# Editing a nanobody against a Chitinophaga secreted protein

The target is a secreted protein from Chitinophaga, annotated as a Por secretion system target; the sequence here may be one domain of it. The site consists mainly of β-strands and neighbouring loops, with a mix of hydrophobic, polar and charged side chains.

Target sequence: MDQWSFILVASQLAGIFSVGEKAYTIRQDGAYANRFEISVAGDKVRGPVILTVLNDQHIPVRIIPFEPSSFASAQKVQLTGLPSGKYIFNFSLTGKAGEKAFEIRQE

Starting nanobody: QVQLVESGGGSVQAGGSLRLSCAASGVDSSRSAMGWFRQAPGKQREFVAAILLSSGRTYYADSVKGRFTITRDNAKNTMYLQMDSLKPEDTAVYYCNAQNRGRSGLLDDYWGQGTQVTVSS

Backbone model:
């Protein structure tokens, strides 16, 4: 399975990430395993938007709040200073959250 | 260039208070967030509190809600963490954090050197 297959899985998981009424996508960069792009479907993002990155012990190790209006375009994030390993991304949109795990490697 | 310098750490008895300061330069207040993280020995760095610089909205880890208060003095480009009702479990190195959009267009993290907080029982 190559990077195209992972992209298709992530696109289907974006629909699965749709906890509540909003669809969103978290895409890991193919070249930089600590970089991510976050998009929210539509342009009616309201209320708090927060990305929480949890380690494998479910301890929050990064919290990235967003202004809701910033999702008029995709938001790019680089996570430096995290040990390589598995992390859980909890994306909270208007008080409803979805989770997805990613493997991060530091450059 | 983003630079962050923490101060205000020290030793205190359980139930006491401390106020941490983070002097910042190079942070774009229109698109940035600042916050505090902490790291106890043998543990990974964990989130404590954050503030969005444009709106002033604040966020707290559950373990500190009601005891810690994050504030910002925009005129001085300084962020504060008021830490009340301290517990031995709060013992850690506390790091100031800024999330700023870098030259690549990515939202990058910047960190200070850390300041030690020790809470004795």
């Amino acid at each position: 399975m190559d990077q195209w297959s992972f992209i298709l899985v992530a696109s289907q998981l974006a629909g699965i990430f749709s906890v509540g009424e909003k669809a969103y996508t978290i895409r890991q960069d193919g070249a930089y395993a600590n970089r991510f792009e976050i998009s929210v479907a539509g342009d009616k993002v309201r209320g708090p938007v927060i990305l929480t990155v949890l380690n494998d012990q479910h301890i929050p190790v990064r919290i990235i709040p967003f202004e809701p209006s910033s999702f008029a375009s995709a938001q790019k994030v680089q996570l430096t200073g995290l040990p390589s390993g598995k992390y859980i991304f909890n994306f909270s949109l208007t008080g409803k959250a979805g989770e997805k795990a990613f493997e991060i490697r530091q450059e | 260039q983003v630079q962050l310098v923490e101060s205000g750490g020290g030793s205190v008895q359980a139930g006491g208070s401390l106020r941490l300061s983070c002097a910042a330069s190079g942070v774009d207040s229109s698109r940035s967030a600042m916050g505090w993280f902490r790291q106890a020995p043998g543990k990974q760095r964990e989130f404590v509190a954050a503030i969005l610089l444009s709106s002033g909205r604040t966020y707290y880890a559950d373990s500190v809600k009601g005891r810690f208060t994050i504030t910002r003095d925009n005129a001085k480009n300084t962020m504060y963490l008021q830490m009340d009702s301290l517990k031995p479990e709060d013992t850690a190195v506390y790091y100031c954090n800024a999330q700023n959009r870098g030259r690549s267009g990515l939202l990058d993290d910047y960190w200070g050197q850390g300041t030690q907080v020790t809470v004795s029982s």

Numbering is sequential along each chain, with no antibody scheme applied. In the starting design, the binder's framework lies against target Pro60 to Ile63, and CDR2 meets target Ile50, Pro65 and Glu67. CDR3 pairs backbone to backbone with the target strand bearing Lys76 and Gln78.

All structures and binding effects here come from computation, not experiment. Each variant is made from, and compared with, the working design, meaning the best so far.

## Leu52Trp and Gln99Ile

What happens with Leu52Trp in CDR2 and Gln99Ile in CDR3? The variant is a poorer predicted binder, and the starting design stays. Binder Leu52 rests on target Pro65 and Glu67, while binder Gln99 hydrogen-bonds to the backbone of target Ile63. Tryptophan adds bulk and isoleucine cannot form that bond, but the variant has no reliable pose and neither edit can be singled out.

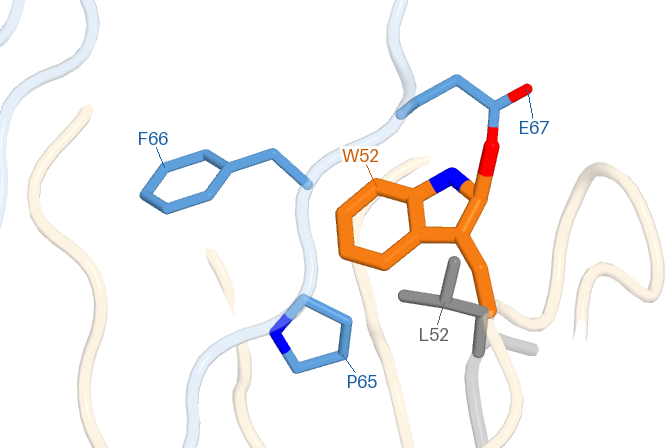
Binder edit Leu52Trp, with the old side chain gray, the new one orange, and target Pro65, Phe66 and Glu67 blue. Each close-up shows one of several predicted models, with close polar atoms joined by dashes; the text goes by what most predictions agree on, which may be fewer bonds.

## Tyr59Ile

How does Tyr59Ile in CDR2 fare? It is predicted to diminish binding and is dropped. Binder Tyr59 lies against target Ile50 and Pro65. The variant's placement is uncertain, but aromatic rings stack well on proline, and a shorter, branched side chain may fail to span both residues.

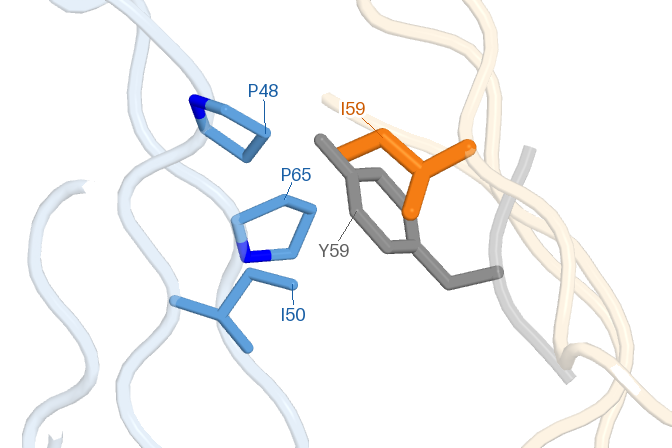
Binder edit Tyr59Ile beside target Pro48, Ile50 and Pro65.

## Leu52Phe and Ser54Asp

What comes of pairing Leu52Phe with Ser54Asp? The result is a poorer predicted binder, so neither edit is kept. Binder Ser54 hydrogen-bonds to target Glu67, which binder Leu52 also touches. Aspartate would put like charges close together. That repulsion is plausible, although the ring at 52 may also matter and no dependable pose emerges.

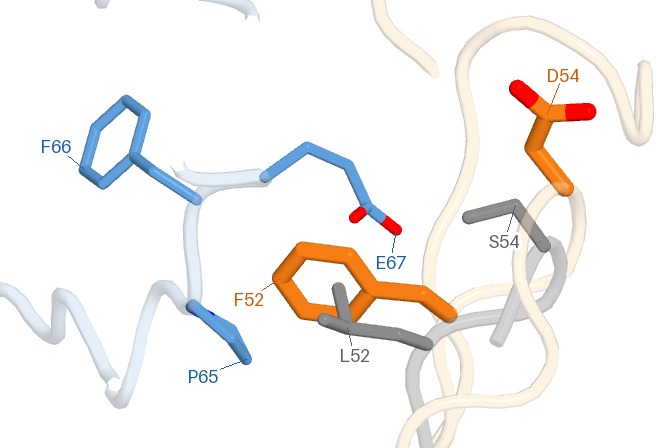
Binder edits Leu52Phe and Ser54Asp near target Pro65, Phe66 and Glu67.

## Gln99Ile

What does Gln99Ile do alone? It is predicted to diminish binding, and glutamine stays. Binder Gln99 both bonds to the backbone of target Ile63 and leans on target Ile64. The variant cannot be placed with confidence, but isoleucine could supply only the packing, which suggests that the polar tip is useful.

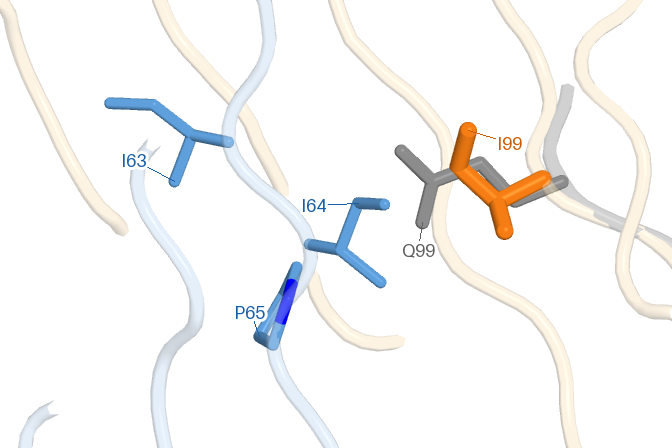
Binder edit Gln99Ile with target Ile63, Ile64 and Pro65.

## Ser55Asn

How does Ser55Asn in CDR2 compare? It gives a poorer predicted binder and is set aside. Binder Ser55 only grazes target Glu67, and the asparagine variant has no trustworthy pose, so the contacts do not explain the loss.

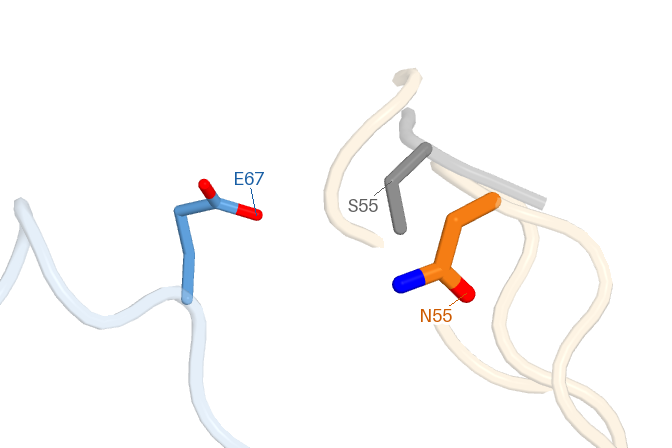
Binder edit Ser55Asn near target Glu67.

## Arg101Gly and Asp108Glu

What follows from Arg101Gly with Asp108Glu in CDR3? Together they are predicted to diminish binding, and both are dropped. Binder Arg101 hydrogen-bonds to target Gln75, whereas binder Asp108 hardly reaches target Gln78. Glycine removes the bonding side chain and may loosen the loop, though two edits and an uncertain pose leave the cause open.

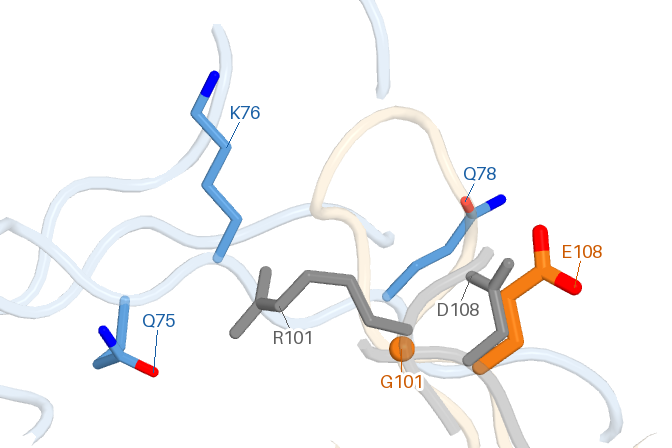
Binder edits Arg101Gly and Asp108Glu with target Gln75, Lys76 and Gln78.

## Leu106Phe

What is the effect of Leu106Phe in CDR3? The variant is a far better predicted binder and becomes the working design. Binder Leu106 sits against target Arg35, Lys76 and Gln78. Phenylalanine keeps these contacts and also touches target Val77. Nearby, binder Asp108 gains hydrogen bonds to target Gln78 and Thr80.

Arginine, lysine and glutamine have polar tips on hydrocarbon stems. A broad, flat ring probably covers those stems better than leucine does, and may steady the loop along the strand.

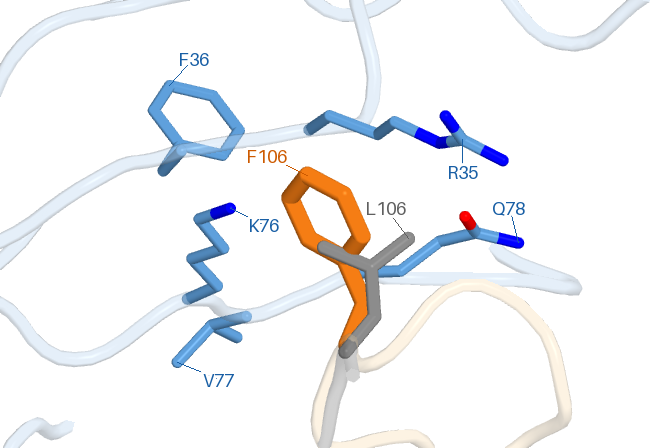
Binder edit Leu106Phe among target Arg35, Phe36, Lys76, Val77 and Gln78.

## Phe106Gln

What if the same position takes the edit Phe106Gln? This is predicted to diminish binding greatly, so phenylalanine stays. The ring that covers target Arg35 and Lys76 to Gln78 is gone, and the complex has no convincing arrangement. A flexible, polar amide seems a poor substitute for that nonpolar face.

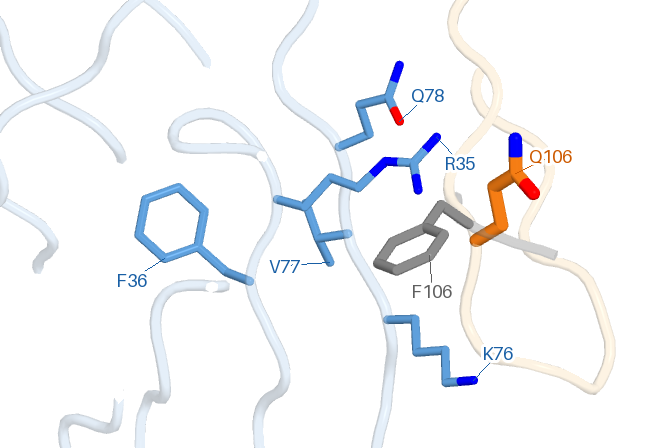
Binder edit Phe106Gln, laid onto the earlier design's pose, with target Arg35, Phe36, Lys76, Val77 and Gln78.

## Ser55Tyr and Gln99Leu

How do Ser55Tyr and Gln99Leu fare together? They make a much poorer predicted binder and are discarded. Binder Tyr55 now rests on target Glu67. Binder Leu99 still touches target Ile64 but loses the bond to the Ile63 backbone, and binder Asp108 loses its bonds to target Gln78 and Thr80. This fits the result for Gln99Ile, although the tyrosine may share responsibility.

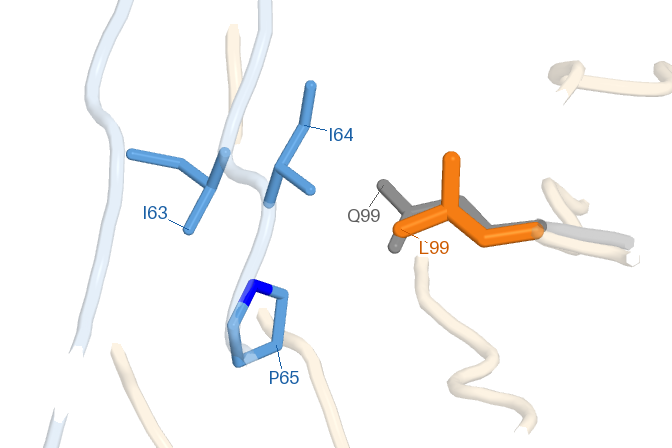
Binder edit Gln99Leu beside target Ile63, Ile64 and Pro65.

## Leu107Trp

What does Leu107Trp do in CDR3? It is predicted to diminish binding sharply, and leucine is retained. Both residues pair through their backbone with target Lys76 and Gln78. Tryptophan adds packing against target Phe66 and Val77 and a hydrogen bond to Gln75. However, binder Arg101 loses its own bond to that glutamine, and binder Asp108 loses its hold on target Gln78. The large ring appears to gain contacts at its neighbours' expense.

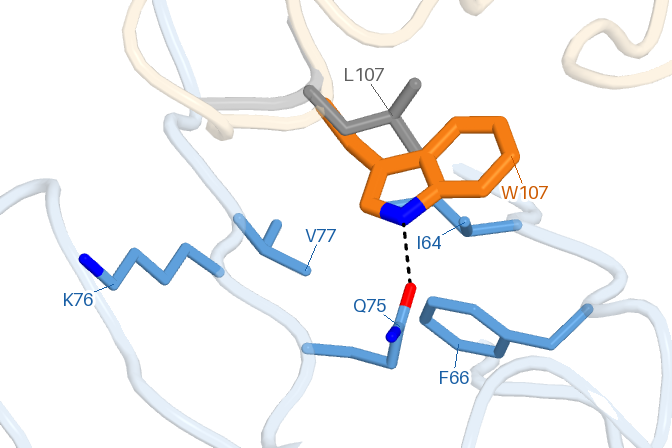
Binder edit Leu107Trp with target Ile64, Phe66, Gln75, Lys76 and Val77.

## Ser104Tyr

Where does Ser104Tyr leave the design? It is a poorer predicted binder, so the edit is not kept. Binder Ser104 only brushes target Arg35, and tyrosine only brushes target Lys76. The ring finds no substantial partner, but these faint contacts do not account for the decline.

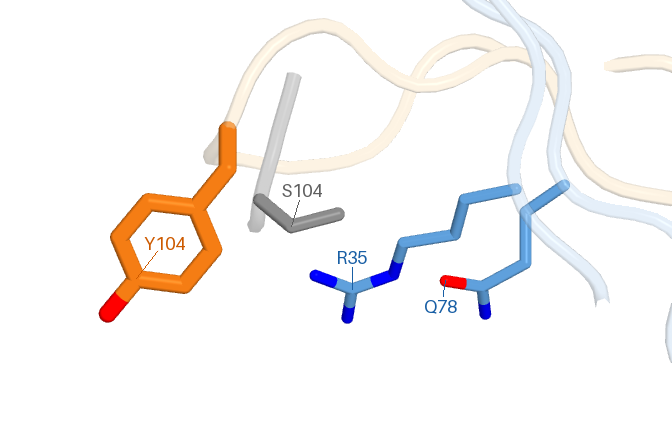
Binder edit Ser104Tyr near target Arg35 and Gln78.

## Ser104Asp and Asp108Val

What results from Ser104Asp with Asp108Val? The pair is predicted to boost binding, and both edits join Phe106 in the working design. Binder Asp104 forms a salt bridge with target Arg35 and a backbone hydrogen bond to target Lys76. Binder Val108 gives up aspartate's bonds to target Gln78 and Thr80, while binder Leu107 gains packing on target Val77. An acid suits this basic patch, but the edits arrive together and neither can take the credit.

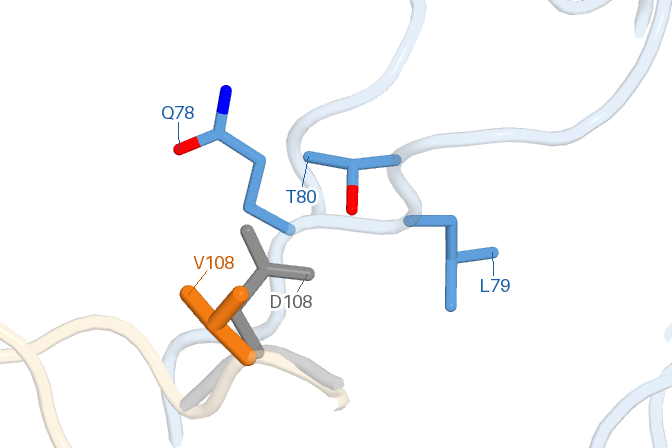
Binder edit Asp108Val beside target Gln78, Leu79 and Thr80.

## Phe106Leu

What happens when Phe106Leu restores the original residue in this altered loop? The variant is a far poorer predicted binder, and phenylalanine remains. Leucine touches the same target residues, Val77 included, so reaching Val77 does not by itself explain the ring's advantage. Binder Asp104 loses its salt bridge to target Arg35, although binder Asp109 gains a backbone hydrogen bond to target Thr80. The ring probably fits this surface more fully.

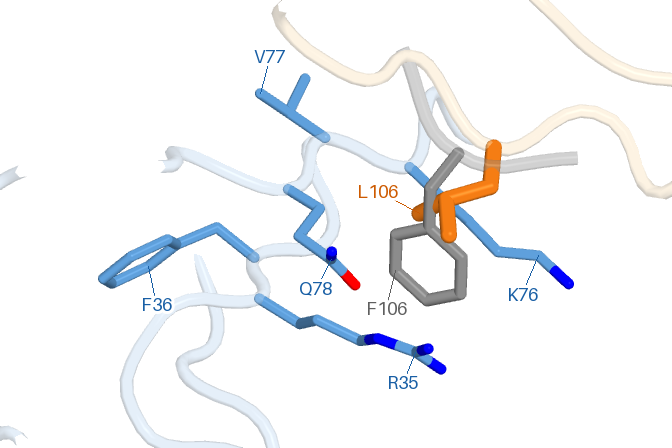
Binder edit Phe106Leu among target Arg35, Phe36, Lys76, Val77 and Gln78.

## Gly105Tyr

How does the design respond to Gly105Tyr? The edit is predicted to diminish binding greatly and is rejected. Glycine and tyrosine alike make only glancing contact with target Lys76, but binder Leu107 loses its packing on target Val77. Glycine allows backbone angles that other residues resist, so the cost may lie in the loop's shape.

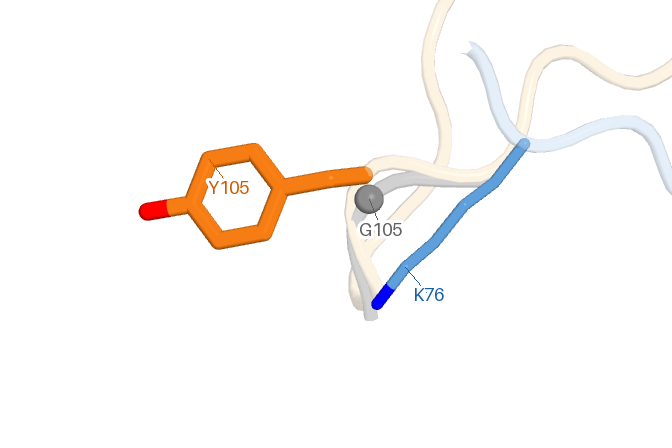
Binder edit Gly105Tyr near target Lys76.

## Phe106Pro and Val108Tyr

What do Phe106Pro and Val108Tyr yield? They yield a much poorer predicted binder, leaving the working design unchanged. No reliable pose is found. Proline removes the aromatic cover from target Arg35 and Lys76 to Gln78, and may distort the backbone pairing of adjacent binder Leu107. Binder Val108 scarcely meets the target, and the effect of tyrosine there cannot be separated.

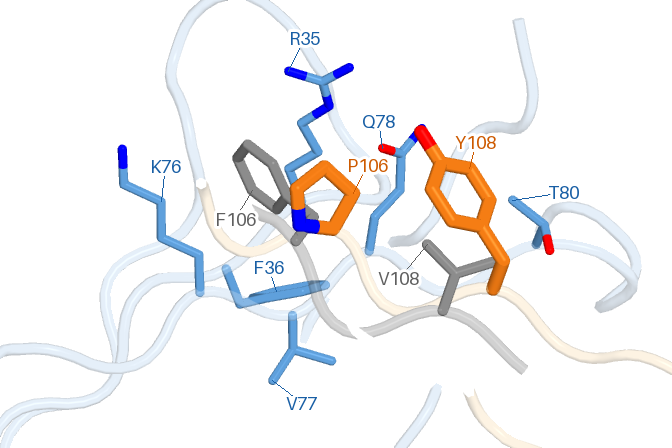
Binder edits Phe106Pro and Val108Tyr with target Arg35, Phe36, Lys76, Val77, Gln78 and Thr80.

## Leu52Arg and Asp104Asn

How does Leu52Arg combine with Asp104Asn? The variant is a better predicted binder and becomes the working design. Binder Arg52 gives up leucine's contact with target Pro65 but lies along target Glu67 and forms a salt bridge with it. Binder Asn104 loses the bridge to target Arg35 and the bond to Lys76, keeping only light contacts. The new charge pair is a likely source of the gain, though no variant isolates it.

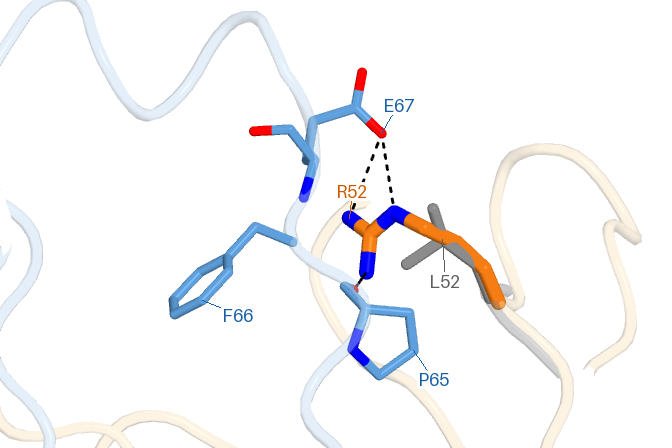
Binder edit Leu52Arg beside target Pro65, Phe66 and Glu67.

## Phe106Pro and Val108Tyr, with Arg52 and Asn104 present

What do Phe106Pro and Val108Tyr do in this working design? They are again predicted to diminish binding greatly, and are dropped. The pose is once more unresolved. The charge pair available in CDR2 apparently cannot offset these changes to the CDR3 segment that follows target Lys76 to Gln78.

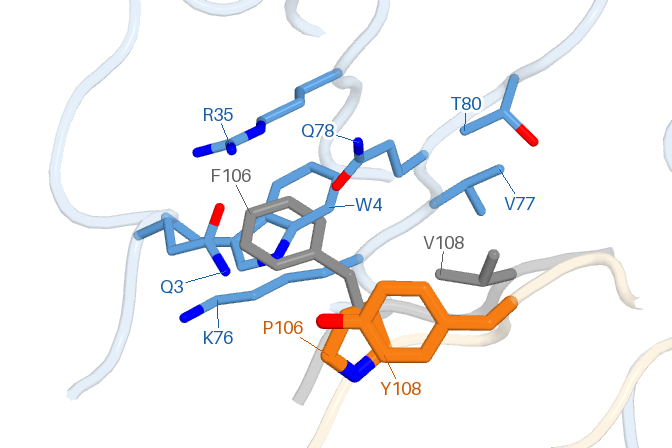
Binder edits Phe106Pro and Val108Tyr with target residues including Arg35, Lys76, Val77, Gln78 and Thr80.

## Ala33Trp and Gln99Lys

What comes of Ala33Trp in CDR1 with Gln99Lys? The variant is a poorer predicted binder, and neither edit is kept. Binder Trp33 touches target Pro65 as alanine does, and binder Lys99 preserves glutamine's contacts with target Ile63 and Ile64. Binder Ser54, however, loses its hydrogen bond to target Glu67. Added bulk may nudge CDR2, but either edit could be responsible.

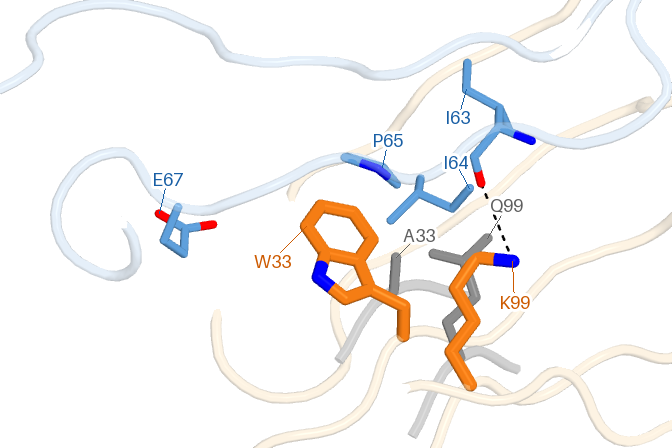
Binder edits Gln99Lys and Ala33Trp with target Ile63, Ile64, Pro65 and Glu67.

## Leu52Arg, Ser104Asn, Leu106Phe and Asp108Val together

The best design overall carries these four edits. It is a far better predicted binder than the starting nanobody, and its interface is modelled with confidence.

Final nanobody: QVQLVESGGGSVQAGGSLRLSCAASGVDSSRSAMGWFRQAPGKQREFVAAIRLSSGRTYYADSVKGRFTITRDNAKNTMYLQMDSLKPEDTAVYYCNAQNRGRNGFLVDYWGQGTQVTVSS

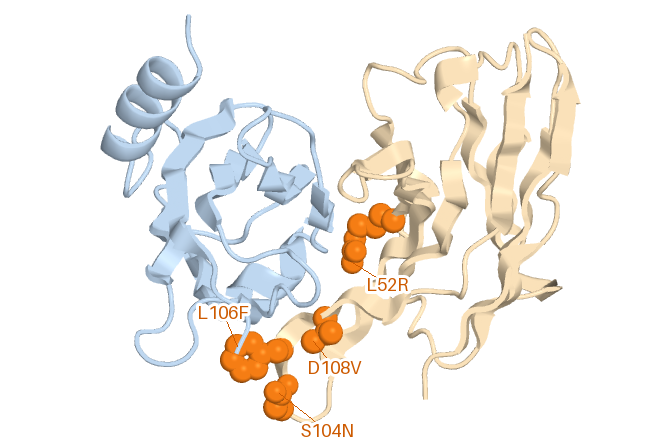
The whole final complex, with the target pale blue, the binder pale orange and side chains that differ from the start as orange spheres.

## What this target wants from a binder

The predictions most clearly favor phenylalanine at binder position 106, lying across target Arg35 and Lys76 to Gln78. Beside it they favor glycine at 105 and leucine at 107, whose backbone pairs with the target strand. Positions 104 and 108 appear more negotiable, since the best design makes only light contacts there.

Around target Glu67, the favored design offers a positive charge and a hydroxyl, from binder Arg52 and Ser54. It also keeps aromatic Tyr59 over target Ile50 and Pro65, and the hydrogen-bond donors Gln99 and Arg101 facing the target's Ile63 backbone and Gln75. Binder Phe37, Gln44, Phe47, Asp109 and Trp111 hold the region around target Arg62 in the model, but no variant tests them.

The predictions disfavor leucine or glutamine at binder position 106, isoleucine at 59 or 99, asparagine at 55, and the large rings tried at 104, 105 and 107. On the weaker evidence of paired edits, they also disfavor proline at 106, aromatics at 52 and an acid at 54. Added contacts alone do not ensure better predicted binding, so each edit should also be judged by what its neighbours lose.